Redesigning a nanobody against ribosomal protein bS20

The target is the bacterial small ribosomal subunit protein bS20: MANHASAIKRHKQSEKRRERNTSVKSTVRTAVKKVKDAVAAGKADEAKTSLSNAVSELGKAASKGVIHRNNASRKAARLSKLVNEKAK

The starting nanobody, numbered sequentially along its chain, was: EVQLVESGGGLVQAGGSLRLFCAASGFTLSTYPVAWLRQAPGKRREWVALITTVGIPGYADSVKDRFTISRDNAKNTVSLQMNSLKPEDTAIYFCARLDEDGDELWGQGTQVTVSS

This is the structural model for those sequences.
């Protein structure tokens, strides 16, 4: 009896956490895509603004444990290089 | 030897300010993005701010508008200006050099204690 109630509670908490993780991951993907799109379009100011937002979203996701910190660090470094090399 | 050394930590009253410094030796810091992270007792190390090689910053929501990350390539340093400090900002602060493989180089950290 208690095990079933605990299992139901843990399942509902897991679903809520999964929804937050998916939302955070989607926000990160959108932010990263905006940087890449701005670079591809040659929009240097937009690329730099988008990079700042993407870095903030990557750090937020890492702090929440949604992505591993090293993954966030790698993406931030690679996006920084992309903007530095391609956006004027 | 290649290392990062954090400095500028200390005890400060709530509402006060501190400036942290991250100094690199044995390598040129200007070619790397640099992050500040912090770790409070019993908590995981969380990122606070990052500055790109071109000087574009990013911040955690909890510190946005209060903290400012900047780099001084001539001095081979990165700094974190911390204003409007809160007891929740109490932590050991680390700076980290980030690379494209996701590796991090960081030092021993500097303690920041904000009293109420």
């Amino acid at each position: 009896m208690a095990n079933h109630a605990s299992a139901i509670k843990r399942h509902k908490q897991s679903e809520k956490r999964r929804e937050r993780n998916t939302s955070v991951k989607s926000t990160v993907r959108t932010a990263v895509k905006k940087v890449k799109d701005a670079v591809a379009a040659g929009k240097a100011d937009e690329a730099k603004t988008s990079l700042s937002n993407a870095v903030s979203e990557l750090g937020k996701a890492a702090s929440k444990g949604v992505i591993h910190r090293n993954n966030a660090s790698r993406k931030a470094a690679r996006l920084s290089k992309l903007v530095n090399e391609k956006a004027k | 030897e290649v290392q990062l050394v954090e400095s500028g930590g200390g005890l400060v009253q709530a509402g006060g300010s501190l400036r942290l410094f991250c100094a690199a030796s044995g390598f040129t810091l200007s070619t790397y993005p640099v992050a500040w992270l912090r770790q409070a007792p019993g908590k995981r190390r969380e990122w606070v701010a990052l500055i790109t090689t071109v000087g574009i910053p990013g911040y955690a929501d909890s510190v946005k508008d209060r903290f400012t990350i900047s780099r001084d390539n001539a001095k081979n340093t990165v700094s974190l200006q911390m204003n409007s400090l809160k007891p929740e900002d109490t932590a050991i602060y680390f700076c980290a050099r980030l690379d494209e493989d996701g590796d991090e180089l960081w030092g021993q950290g500097t303690q920041v204690t904000v009293s109420s």

All structures here were computed, and every effect on binding is a prediction drawn from them, not a measurement.

The first trial, L50K + D101Q, was inferior by the score to the starting design, which remained the parent, the best design so far. The nanobody's Leu50, in CDR2, had rested against target Val55, while Asp101 in CDR3 had only grazed target Arg74 and Arg78. The variant could not be placed reliably on the target. A charged lysine may be a poor neighbor for a greasy valine, but the two replacements were not tested separately.

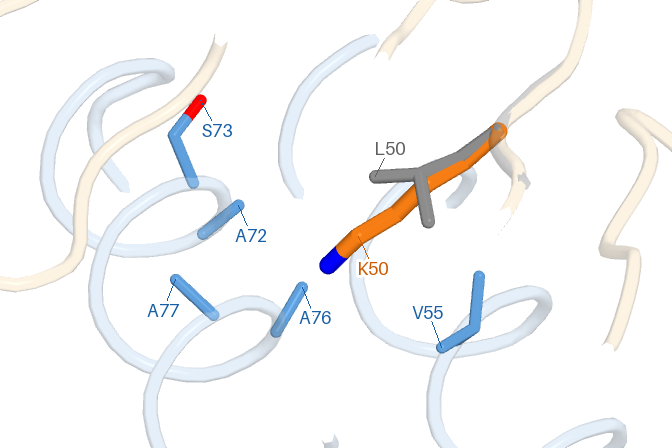
L50K near target Val55, Ser73 and Ala76, with the variant laid onto the earlier design's pose, the old side chain in gray, the new one in orange and target residues in blue. Dashes in these pictures mark polar contacts in a single prediction; the description keeps to bonds found in a majority of the models.

D99A + D101F came next and also proved inferior. Both CDR3 aspartates had made only light contact, Asp99 with target Ser73, Arg74 and Ala77, and Asp101 with Arg74 and Arg78. With no trustworthy pose for the variant, the cause was unclear, though removing two negative charges near arginines could have weakened a general electrostatic attraction.

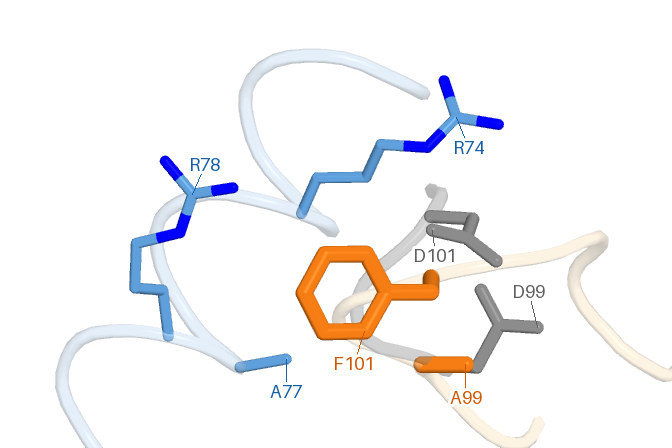
D99A + D101F with target Arg74, Ala77 and Arg78.

G58S, in CDR2, was inferior by the score as well. Gly58 had brushed target Ser52, Val55 and Ser56, and its neighbors Pro57 and Tyr59 formed backbone hydrogen bonds to those two serines. The serine variant had no dependable pose. Where the backbone runs so close to a target helix, there may be little room for any side chain.

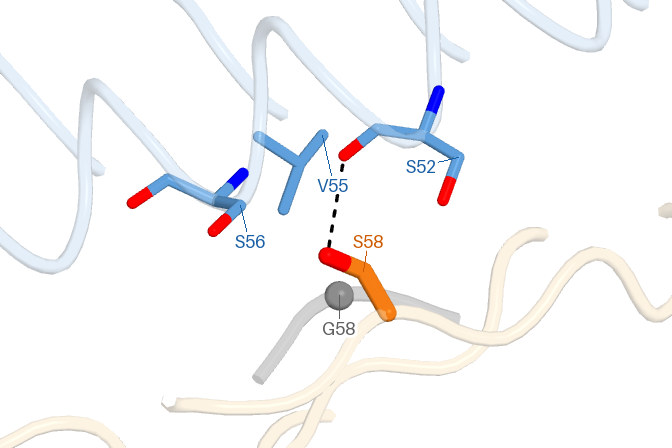
G58S with target Ser52, Val55 and Ser56.

The trial of L50I + V54I gave a superior design, which became the parent. Ile50 kept the contact that leucine had made with target Val55. Further along CDR2, Val54 had packed against target Asn84, and the isoleucine, one carbon larger, reached Val83 too. That added hydrophobic contact was a plausible source of the gain, although either replacement could have contributed.

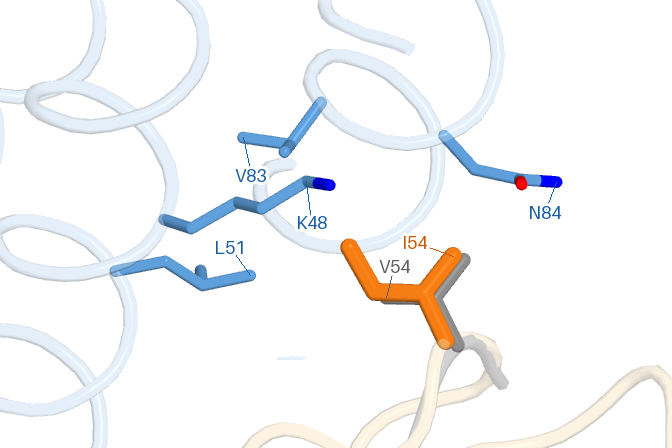
V54I with target Lys48, Leu51, Val83 and Asn84.

By the score, D99L was inferior to this new parent. Leucine skimmed target Ser73, Arg74 and Ala77 just as aspartate had, so the contacts did not explain the drop. Both designs lacking Asp99 had now fallen behind, suggesting that its charge, or some part it played in shaping CDR3, mattered.

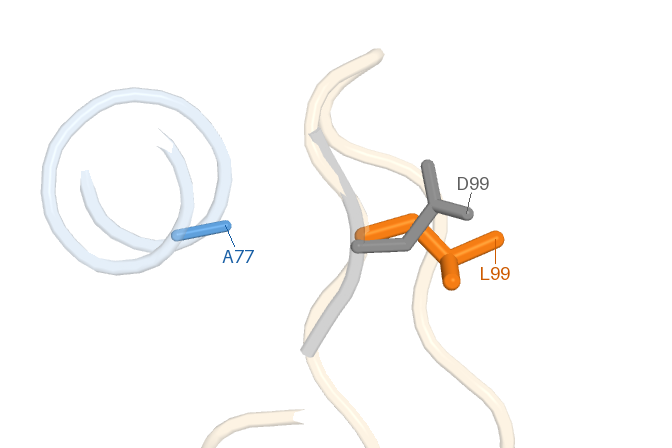
D99L with target Ala77.

I50F + L98N was far inferior. In the parent, Ile50 lay against target Val55 and the CDR3 residue Leu98 against target Ser73; the variant yielded no convincing arrangement of the two chains. An aromatic ring may have been too bulky where leucine and isoleucine had fitted, or asparagine may have been unsuited to position 98. The pair could not distinguish these possibilities.

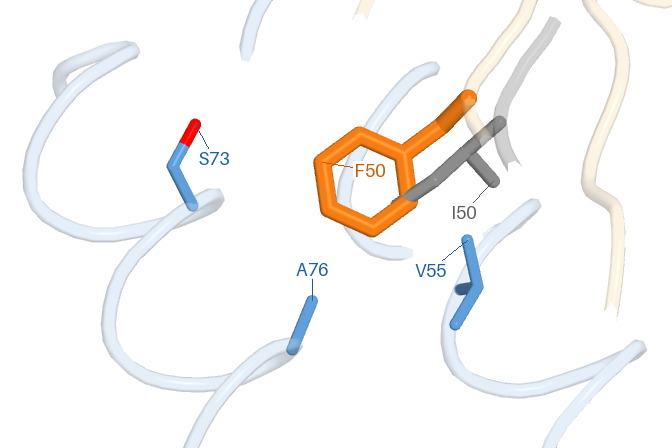
I50F with target Val55, Ser73 and Ala76.

On its own, L98K also left the design far inferior by the score. Leucine's contact with target Ser73 gave way to a complex too uncertain to interpret. This single replacement showed that position 98 was sensitive. Lysine is long and positively charged, so it might have been both crowded against the helix and repelled by nearby target Arg74.

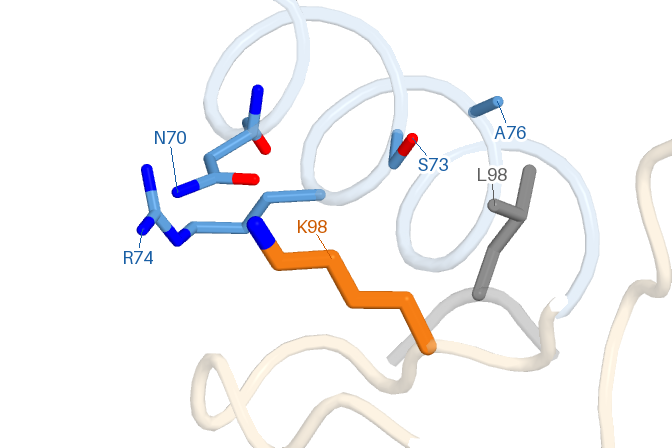
L98K with target Asn70, Ser73, Arg74 and Ala76.

The next trial, T53Y in CDR2, came out inferior. Thr53 had hydrogen-bonded to target Ser80 in the starting design, but in the current parent it made only glancing contact with Ser80 and Asn84. Tyrosine packed against Ser80, Lys81 and Asn84 and added a hydrogen bond to Asn84. The richer contacts did not account for the result, and perhaps the large ring was awkward for the loop to accommodate.

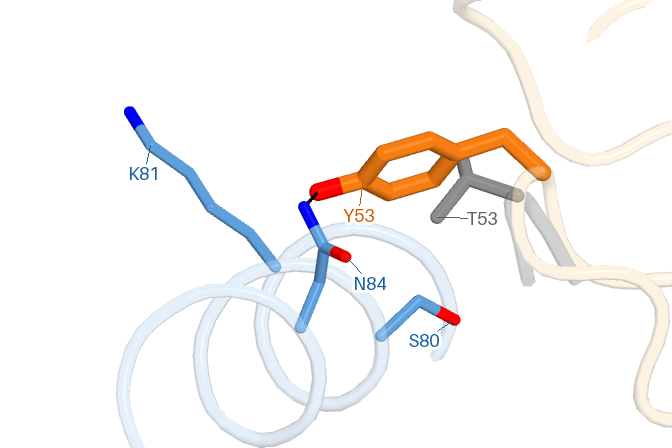
T53Y with target Ser80, Lys81 and Asn84.

Y59N, also in CDR2, was likewise inferior to the parent. The backbone hydrogen bond to target Ser56 survived, as it does not require a particular side chain. However, the nanobody's framework residue Trp47 shifted, leaving target Ser56 and meeting target Leu58 and Ala72. The tyrosine ring may therefore have helped hold the neighboring part of the interface in position.

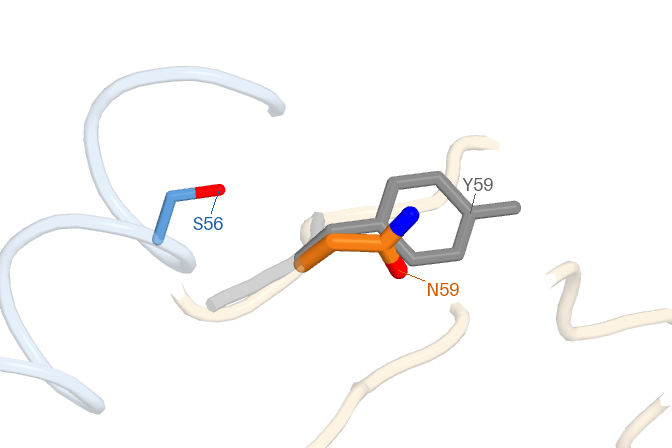
Y59N with target Ser56.

With P33D + P57T the design was about level by the score, and the parent was kept. In CDR1, Pro33 had leaned on target Ala77, whereas aspartate formed a hydrogen bond to Ser80. In CDR2, Thr57 preserved proline's backbone hydrogen bond to target Ser52. Meanwhile the nanobody's Thr52 lost its packing against target Leu51, so gains and losses may have cancelled.

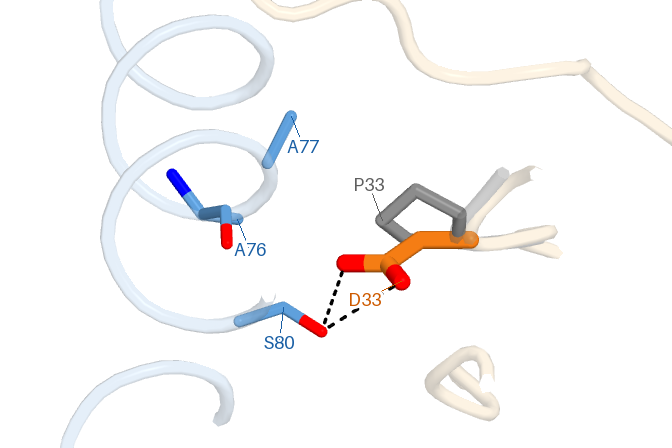
P33D with target Ala76, Ala77 and Ser80.

D103Y made no appreciable difference either, and was not carried forward. Asp103, in CDR3, had only just reached target Asn70, and tyrosine found no lasting contact at all. In this parent the position seemed to contribute little.

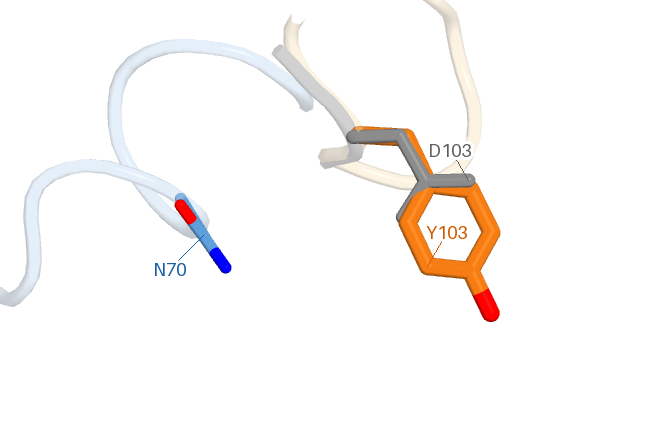
D103Y with target Asn70.

L98G + G102E, both in CDR3, was superior by the score and took over as parent. Each position actually did less at the interface. Gly98 merely brushed target Ser73 and Ala77 where leucine had packed on Ser73, and Glu102 grazed Arg74 where glycine had made a backbone hydrogen bond to Asn70.

The gains appeared elsewhere: the nanobody's Asp103 now packed against target Asn70 and hydrogen-bonded to it, and framework Leu37 met target Arg69. Removing the side chain at 98 may have let the loop settle differently, while the extra negative charge may have suited this arginine-rich surface. Neither replacement could be credited alone.

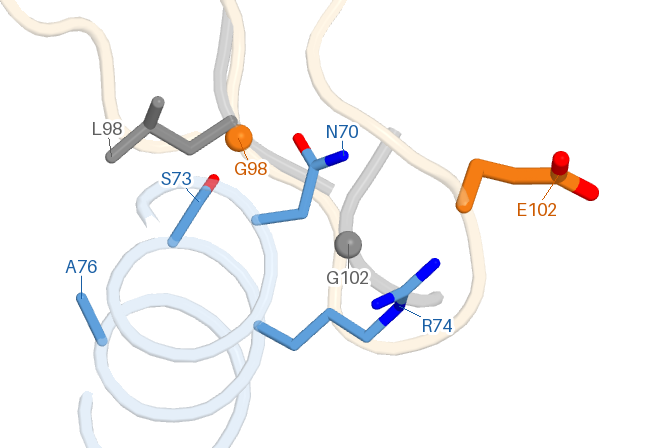
L98G + G102E with target Asn70, Ser73, Arg74 and Ala76.

The single replacement P33N produced another superior design and was carried forward. Proline's contact with target Ala77 was exchanged for hydrogen bonds to the Ser80 side chain and the Ala76 backbone. The nanobody's Ile54 also picked up packing against target Leu51 and Val83, although Glu100 lost a backbone hydrogen bond to target Arg78.

Asparagine's amide can donate a hydrogen bond to a backbone carbonyl, which a charged aspartate cannot. That might be why it helped when the earlier Asp33 design had not, though that trial had a different parent and a second replacement.

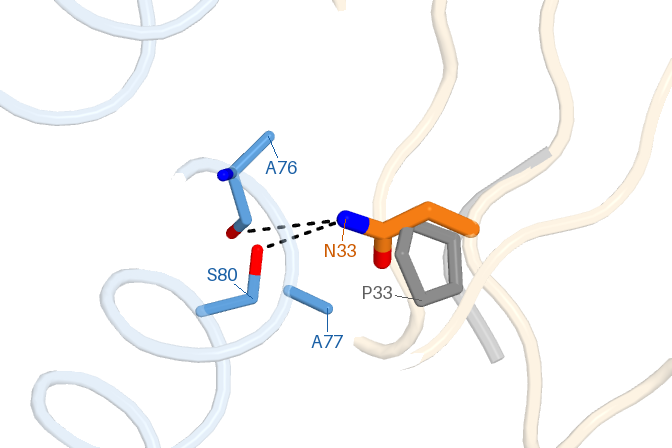
P33N with target Ala76, Ala77 and Ser80.

T53I + D101Y was superior in turn, and became the parent. Thr53 had hardly reached target Ser80, while isoleucine packed against both Ser80 and Asn84. It is branched like threonine and more compact than the tyrosine tried earlier, so it may have filled the space without straining CDR2. Tyr101 stayed at the margin, brushing target Arg74, as aspartate had, and also Lys81. The contacts pointed toward Ile53 without isolating its effect, and Asp101 was evidently dispensable in this design.

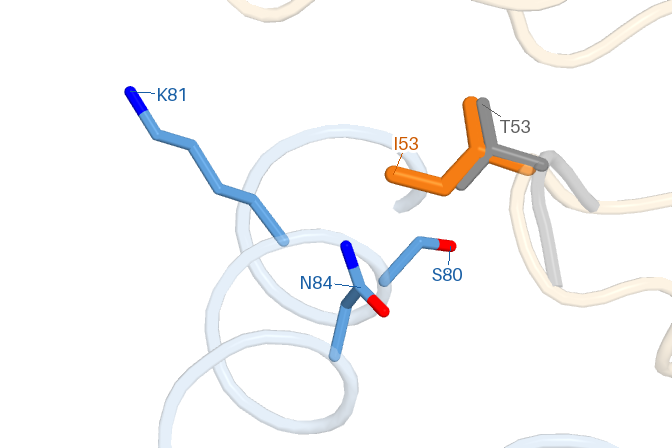
T53I with target Ser80, Lys81 and Asn84.

The combination T52I + I53Y was far inferior by the score. Both CDR2 positions touched more of the target: Ile52 added Leu51 and Val55 to threonine's contact with Ser80, and Tyr53 added Lys81 to isoleucine's contacts with Ser80 and Asn84. But the nanobody's Asn33 lost its hydrogen bond to the target Ala76 backbone, and Ile54 came away from target Leu51 and Val83. The added bulk probably displaced useful neighbors, in keeping with the earlier result for tyrosine at 53.

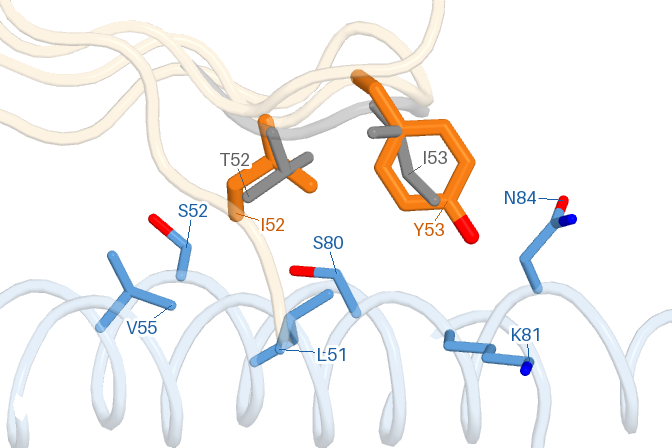
T52I + I53Y with target Leu51, Ser52, Val55, Ser80, Lys81 and Asn84.

G98N + E100L, in CDR3, also turned out far inferior to the parent. Asn98 made the same faint contacts as glycine, with target Ser73 and Ala77. Glu100 had packed against target Arg78 and formed a salt bridge with Lys81, whereas leucine held no stable contact. The nanobody also lost Leu37's contact with target Arg69 and Asp103's with target Asn70, the very ones that had arrived with Gly98 and Glu102. Losing the charge pair and restoring a side chain at 98 could both have hurt.

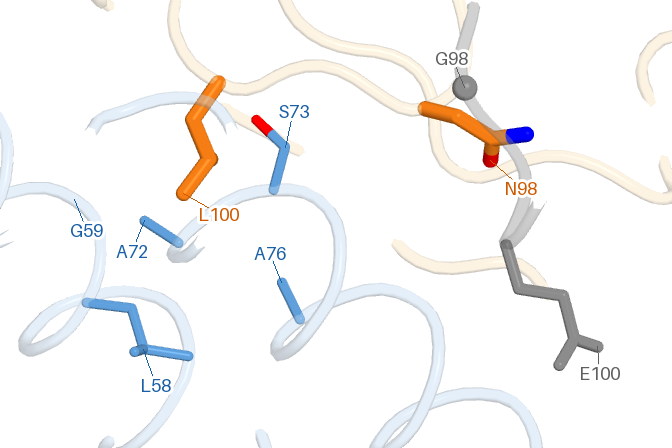
G98N + E100L, with the old binder laid onto the new pose, near target Leu58, Gly59, Ala72, Ser73 and Ala76.

The best design overall was the parent established by T53I + D101Y. It carried P33N + L50I + T53I + V54I + L98G + D101Y + G102E, was far superior to the start by the score, and had a confidently predicted interface.

Its sequence was: EVQLVESGGGLVQAGGSLRLFCAASGFTLSTYNVAWLRQAPGKRREWVAIITIIGIPGYADSVKDRFTISRDNAKNTVSLQMNSLKPEDTAIYFCARGDEYEDELWGQGTQVTVSS

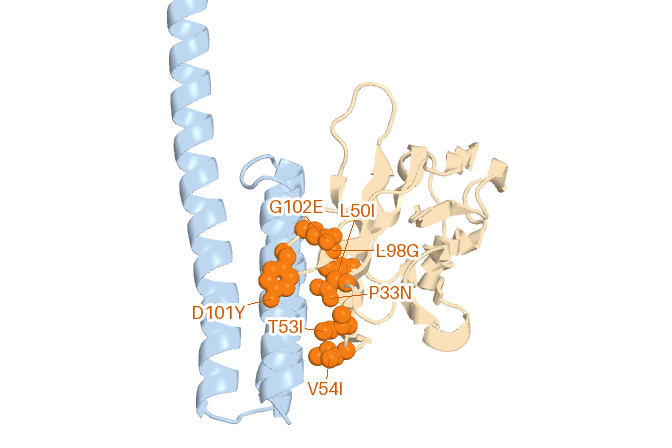
The whole final complex, with the target in pale blue, the nanobody in pale orange and side chains that differ from the start as orange spheres.

Against this helical surface of bS20, the predictions favor medium-sized aliphatic side chains in CDR2: Ile50 on target Val55, Ile53 on Ser80 and Asn84, Ile54 on Leu51, Val83 and Asn84, and Ile56 on Lys48, Leu51 and Ser52. They favor keeping the nanobody's Gly58 and Tyr59, where its backbone bonds to target Ser52 and Ser56, and a small amide at 33 that can bond to target Ala76 and Ser80. The framework takes part too, with Trp47 against target Ser56, Gly59 and Lys60 and bonded to Ser63, and Leu37 and Trp106 against target Arg69.

The target's basic residues are best met, in these models, by acids. The nanobody's Glu100 pairs with Lys81, Asp103 with Arg74, Glu104 with Arg69 and Asp61 with Lys60, and Asp99 appears worth keeping despite its light contact. Glycine at 98 is favored, at least alongside Glu102. The predictions argue against lysine at 98, tyrosine at 53 and hydrophobic replacement of Asp99. Less firmly, because they were tested only in pairs, they also discourage lysine or phenylalanine at 50, isoleucine at 52, asparagine at 98 and the loss of Glu100.